An arginine stands out on the helical face of this target, a PE domain-containing protein from Streptomyces. It brings a positive charge to a long stretch of leucines, isoleucines and aromatic rings, along which an 84-residue minibinder lays its two helices. All structures and outcomes here are model predictions, and experiments might tell a different story.

Target sequence: MANEYAVTQDALTRFSKTAQERADRLREIRAALGAHSPRADAFGKLPEAEQTSQDYLERVDATLENLGFAADQQEQIGEFIEMTARSYQETEEHTGDQIRTIAAQSRGTI

Starting binder: DETIEQLKAVLEILEQIFDTADSMMDDAEDLDEILKMLGVDDDPIKEPLKEVYDEAETLHDDAREFRKIVRKAIKILEKEEKRA

A model of the two together, with the target as the first chain:
Amino acid sequence: MANEYAVTQDALTRFSKTAQERADRLREIRAALGAHSPRADAFGKLPEAEQTSQDYLERVDATLENLGFAADQQEQIGEFIEMTARSYQETEEHTGDQIRTIAAQSRGTI
Amino acid sequence: DETIEQLKAVLEILEQIFDTADSMMDDAEDLDEILKMLGVDDDPIKEPLKEVYDEAETLHDDAREFRKIVRKAIKILEKEEKRA
Repeated sequence: MANEYAVTQDALTRFSKTAQERADRLREIRAALGAHSPRADAFGKLPEAEQTSQDYLERVDATLENLGFAADQQEQIGEFIEMTARSYQETEEHTGDQIRTIAAQSRGTI
Repeated sequence: DETIEQLKAVLEILEQIFDTADSMMDDAEDLDEILKMLGVDDDPIKEPLKEVYDEAETLHDDAREFRKIVRKAIKILEKEEKRA
């Protein structure tokens, strides 16, 4: 019961931290990808080079957008998990305080 | 060639995307399993967790298609070098 809540709070805190670190990692990957964007004419002049250049530019734009979205999502889920973990901790502490108060009152009535 | 080297760097970046997407899916699955063991299957976090898993699959699939294009681009440029 209480040990399960403590293990769960610890797990939630780790997931929150990992998600926030992953958001930073995704933004780093996005920046690295943006820095390695060859020019459209770098693929040569063969007919298949023109189609491949267009496909590349469209895909890099889509990938940069998806990386940004995933980074924001990881940051948001990390904050959500952190709030959830704090809510469980506050509930556990409040319940523990009520039990200690009741036990102290009972002890005093002997 | 500088362009080929840039495209090879992109292939390495795509591997980082694969690894990160896999970790997103793993974490979403692990947290979902913890919620199941606690009997809290209706927690409000379940839907955002599914959305994370779905985005990780999108990232992975998109990176796979991007890799095909990058490999094709490298082959085109290597063909150009041989003709020169």

That arginine is the target's R22, which meets S23 and D27 on the binder's first helix. Every substitution below is in the binder, and each variant is built on and compared with the reference, the best design up to that point.

## Positions 10 and 31

V10Y+L31I makes predicted binding weaker. V10, in the first helix, rests against the target's L33. Tyrosine reaches further, touching P38 and Y56 and hydrogen bonding to the backbone of L33, H36 and S37, while I31 keeps leucine's contacts with the target's F15 and I81. However, the binder's I13 and V70 lose touch with H36 and Y56 respectively, so the ring may be displacing its neighbours.

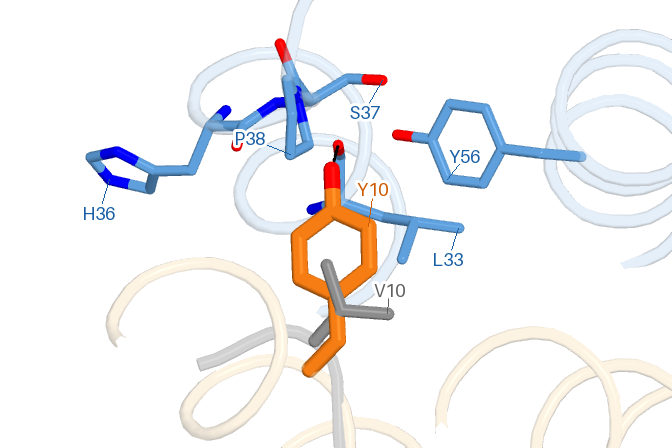
V10Y among the target's L33, H36, S37, P38 and Y56, with the old side chain in gray, the new one in orange and target residues in blue. These views use one predicted model apiece and draw its polar contacts as dashes; the description keeps to bonds found in a majority of the models.

## Phenylalanine at 17

With I17F, predicted affinity decreases sharply. I17 sits midway along the first helix, between the target's hydrophobic I29 and L67. The variant cannot be placed reliably, so its contacts are unknown, but a rigid ring may be too bulky here.

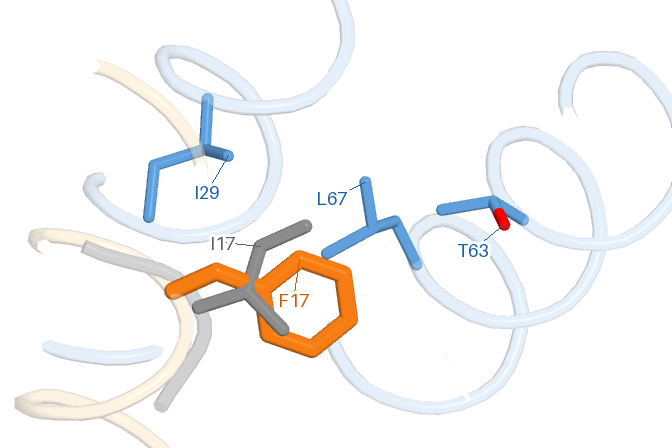
I17F beside the target's I29, T63 and L67.

## Tyrosine at 10

V10Y alone is a poorer predicted binder. Valine's contact with the target's L33 gives way to an uncertain binding arrangement. Tyrosine therefore carries a cost without L31I, and its earlier hydrogen bonds deserve caution.

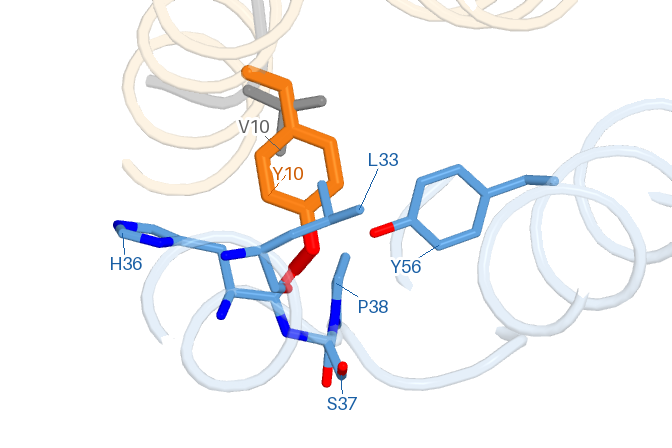
V10Y with the target's L33, H36, S37, P38 and Y56.

## Positions 17 and 83

Predicted binding is much weaker for I17W+R83W. I17 lies against the target's I29 and L67, whereas R83, at the tip of the second helix, only grazes L46. No dependable pose emerges. Crowding at 17 would agree with the phenylalanine result, though R83W may contribute.

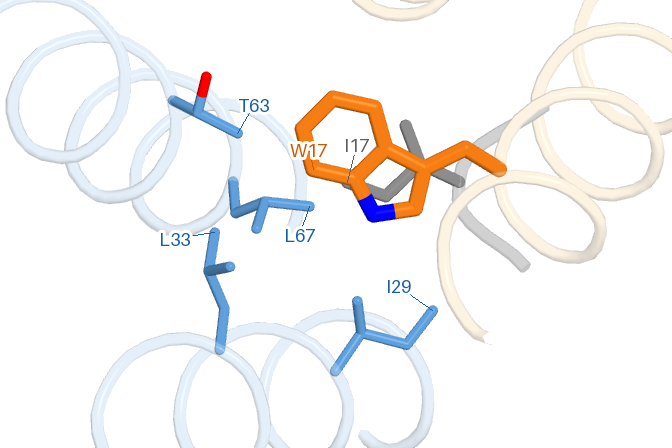
I17W near the target's I29, L33, T63 and L67, with the variant laid onto the reference pose.

## Positions 10 and 76

V10A+I76Q is a much poorer predicted binder. Alanine trims the side chain that meets the target's L33, and glutamine puts a polar group where I76, in the second helix, meets E48, A49 and T52. Either could erode hydrophobic packing, but the pose is too uncertain to say.

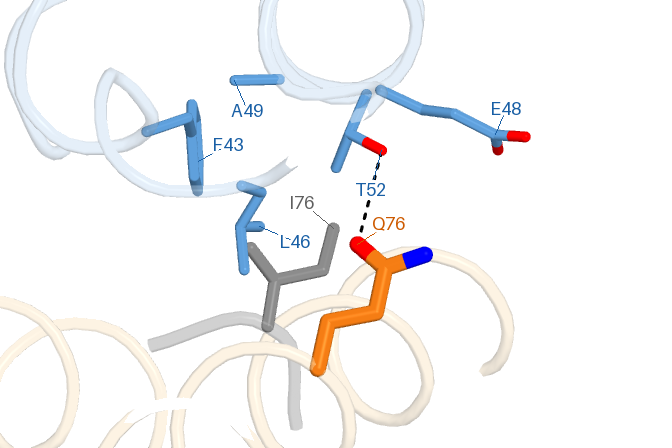
I76Q near the target's F43, L46, E48, A49 and T52.

## Methionine at 55

E55M greatly increases predicted affinity and becomes the reference. E55, in the second helix, lies against the target's F69, A70 and Q73 without a salt bridge. Methionine stays beside A70 and Q73 and probably avoids the cost of burying an unpaired charge. The binder's P48, L59 and E80 also gain contacts with I77, A70 and G44 respectively, although its D62 loses a hydrogen bond to T63.

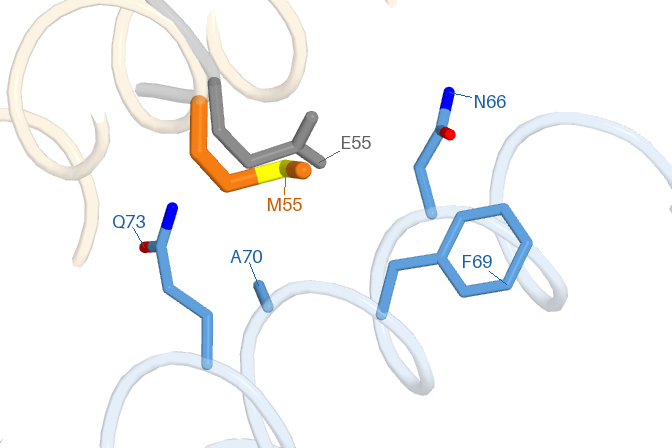
E55M against the target's N66, F69, A70 and Q73.

## Positions 13 and 23

For I13M+S23Q, predicted binding is far weaker. M13 retains isoleucine's contacts with the target's A32, L33 and H36, but the binder's A9 parts from H36. S23 hydrogen bonds to R22, which glutamine merely brushes. Losing that bond may matter, although the two substitutions cannot be separated.

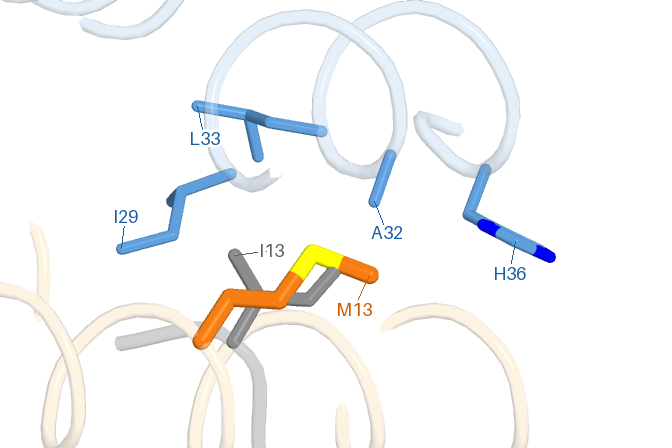
I13M among the target's I29, A32, L33 and H36.

## Asparagine at 27

D27N lowers predicted affinity steeply. D27 lies against the target's F15 and forms a salt bridge with R22. Asparagine is nearly the same shape but neutral, and leaves the binding mode unresolved. The negative charge is probably what this position needs.

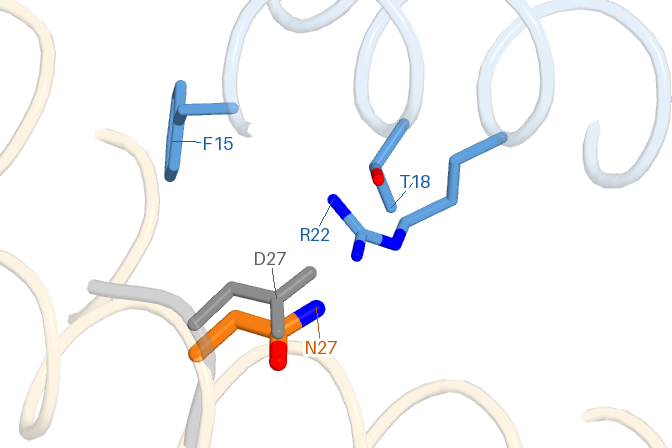
D27N near the target's F15, T18 and R22, with the variant laid onto the reference pose.

## Tryptophan at 66

F66W gives a far poorer predicted binder. F66, in the second helix, nestles among the target's L33, Y56, R59, V60 and T63. Tryptophan touches the same residues, while the binder's L59 loses A70. These contacts hardly explain so large a drop, though the bigger ring may strain the fit.

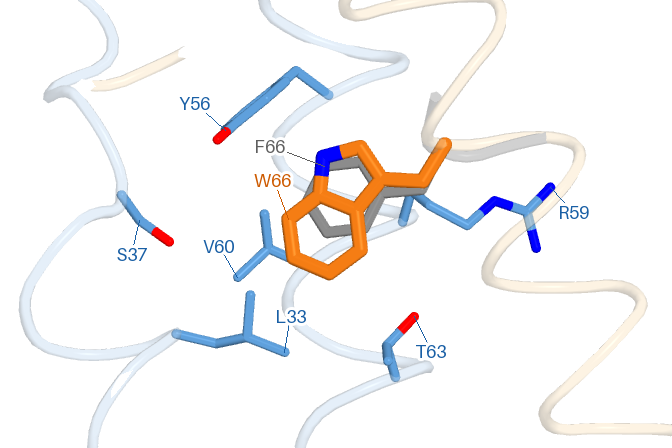
F66W surrounded by the target's L33, S37, Y56, R59, V60 and T63.

## Arginine at 6

Predicted binding is stronger with Q6R, which joins E55M in the reference. Near the start of the first helix, Q6 touches the target's P38. Arginine keeps that contact and hydrogen bonds to the backbone of A35, plausibly because its length lets it reach a carbonyl near the end of a target helix. The binder's L38 also picks up E4.

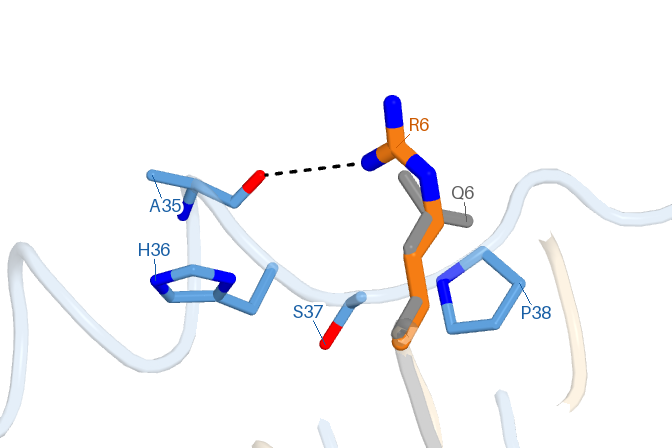
Q6R beside the target's A35, H36, S37 and P38.

## Positions 55 and 76

Predicted affinity falls a long way with M55I+I76L. In the reference, M55 touches the target's F69, A70 and Q73, and isoleucine does too. L76 keeps E48 and T52 but gives up L46 and A49. Elsewhere, the binder's Q16 loses a hydrogen bond to R25, and its I45 trades L12 for F80. Both replacements are hydrophobic, so shape probably matters at one or both sites.

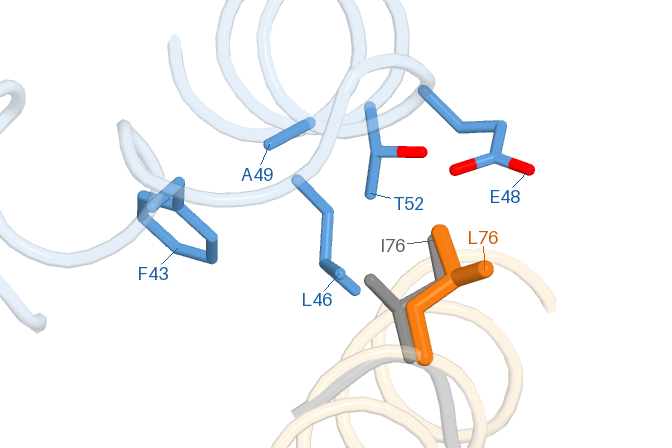
I76L with the target's F43, L46, E48, A49 and T52.

## Positions 17 and 38

I17T+L38I makes predicted binding much weaker, and the binder shifts position. Threonine leaves the target's I29 and L67 to hydrogen bond with Q73. Residue 38, which ends the first helix, moves from E4 and T8 to L46, while the binder's T3 and L7 lose P38. A small polar residue at 17 may fail to hold the helix in place, but L38I could share the blame.

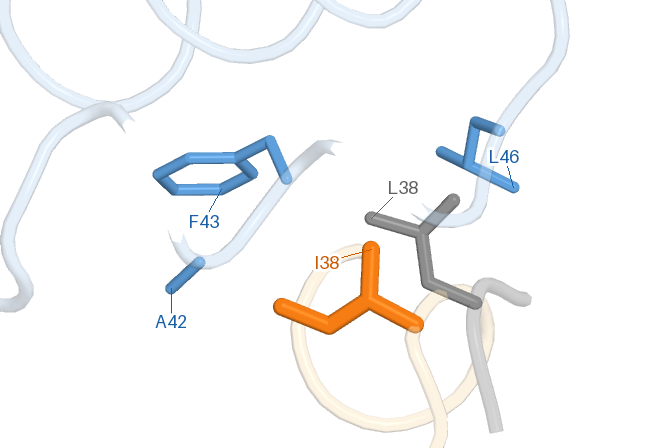
L38I near the target's A42, F43 and L46, with the old binder laid onto the new pose.

## Positions 23 and 45

S23E+I45V is a better predicted binder, and both substitutions carry forward. Serine's hydrogen bond to the target's R22 becomes salt bridges from glutamate to R22 and R25. V45, opening the second helix, keeps isoleucine's contacts with L12, I81 and T84. The binder's Q16 lets go of R25, and its L38 of E4. Charge pairing is an appealing explanation, but neither substitution is tested alone.

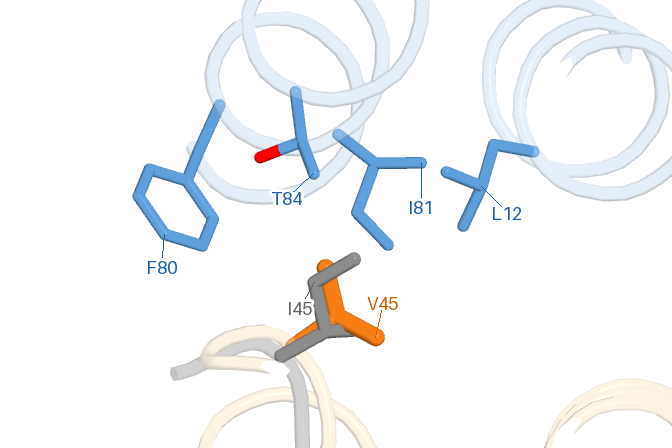
I45V against the target's L12, F80, I81 and T84.

## Positions 37 and 66

M37E+F66A leaves predicted affinity about the same, and the reference stays. Residue 37 has no persistent target contact in either form. Alanine gives up phenylalanine's pocket and only skims the target's R59, which the binder's E65 now touches. The ring seems surprisingly dispensable, unless M37E offsets its loss.

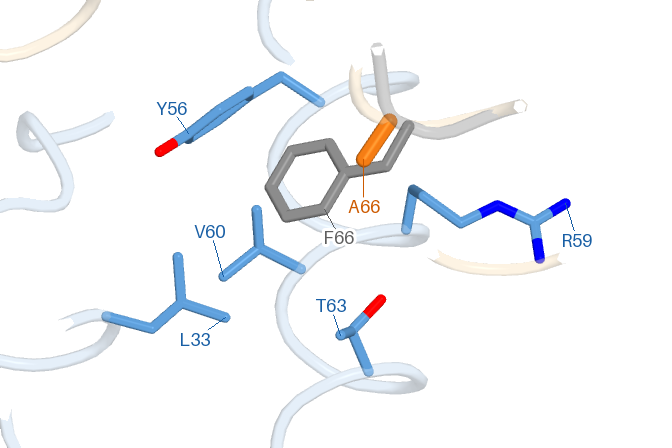
F66A with the target's L33, Y56, R59, V60 and T63.

## Leucine at 66

With F66L, predicted binding is essentially unchanged, so F66 remains. Leucine keeps the target's Y56, R59 and V60 but not L33 or T63. The binder's E65 again gains R59, while its L7 and M55 lose Y56 and N66 respectively. An aromatic ring is apparently optional here.

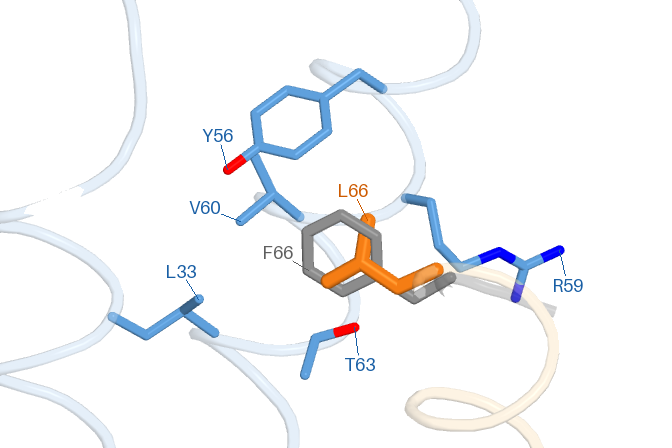
F66L among the target's L33, Y56, R59, V60 and T63.

## Positions 24 and 66

Predicted affinity decreases greatly for M24Y+F66H. Y24, in the first helix, adds the target's F15 to methionine's contacts with R22 and Q74. H66 hydrogen bonds to T63 but loses Y56, and the binder's E80 comes close to the like-charged E48. Crowding at 24 or burial of a polar ring at 66 could be responsible.

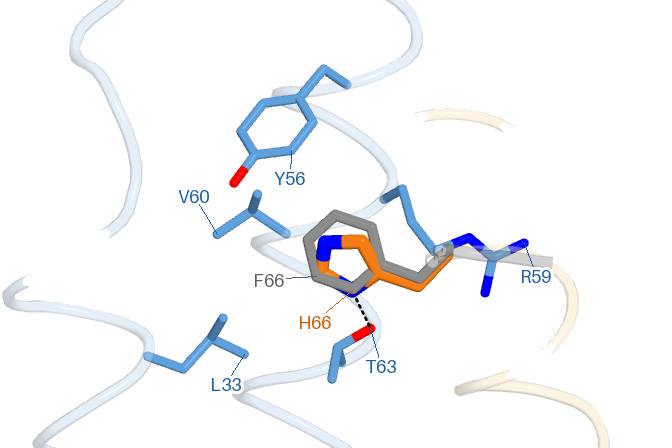
F66H beside the target's L33, Y56, R59, V60 and T63.

## What this target wants

The best design overall is Q6R+S23E+I45V+E55M, a much better predicted binder than the start, with a confidently modelled interface.

Final binder: DETIERLKAVLEILEQIFDTADEMMDDAEDLDEILKMLGVDDDPVKEPLKEVYDMAETLHDDAREFRKIVRKAIKILEKEEKRA

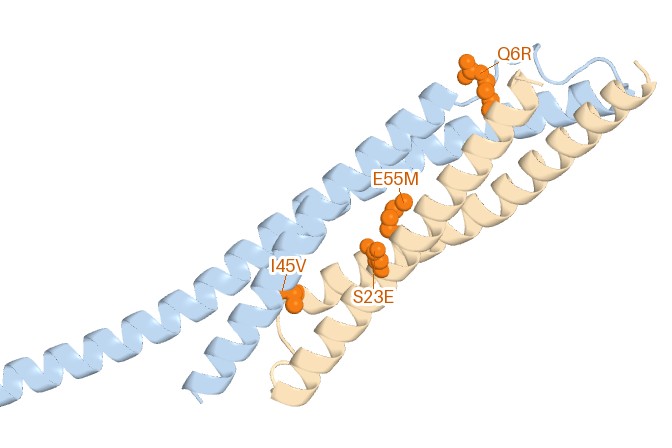
The whole final complex, with the target in pale blue, the binder in pale orange and side chains that differ from the start as orange spheres.

The predictions favor acidic side chains facing the target's R22 and R25: aspartate at binder position 27 and, less certainly, glutamate at 23. They favor methionine at 55, against F69, A70 and Q73, and arginine at 6, within reach of the A35 backbone.

The hydrophobic positions appear to need a close fit, with valine at 10, isoleucine at 17 and, judging only from paired substitutions, isoleucine at 76. Position 66 accepts phenylalanine or leucine, and perhaps alanine. The changes to avoid are aromatic rings at 10 or 17, tryptophan at 66 and loss of the charge at 27.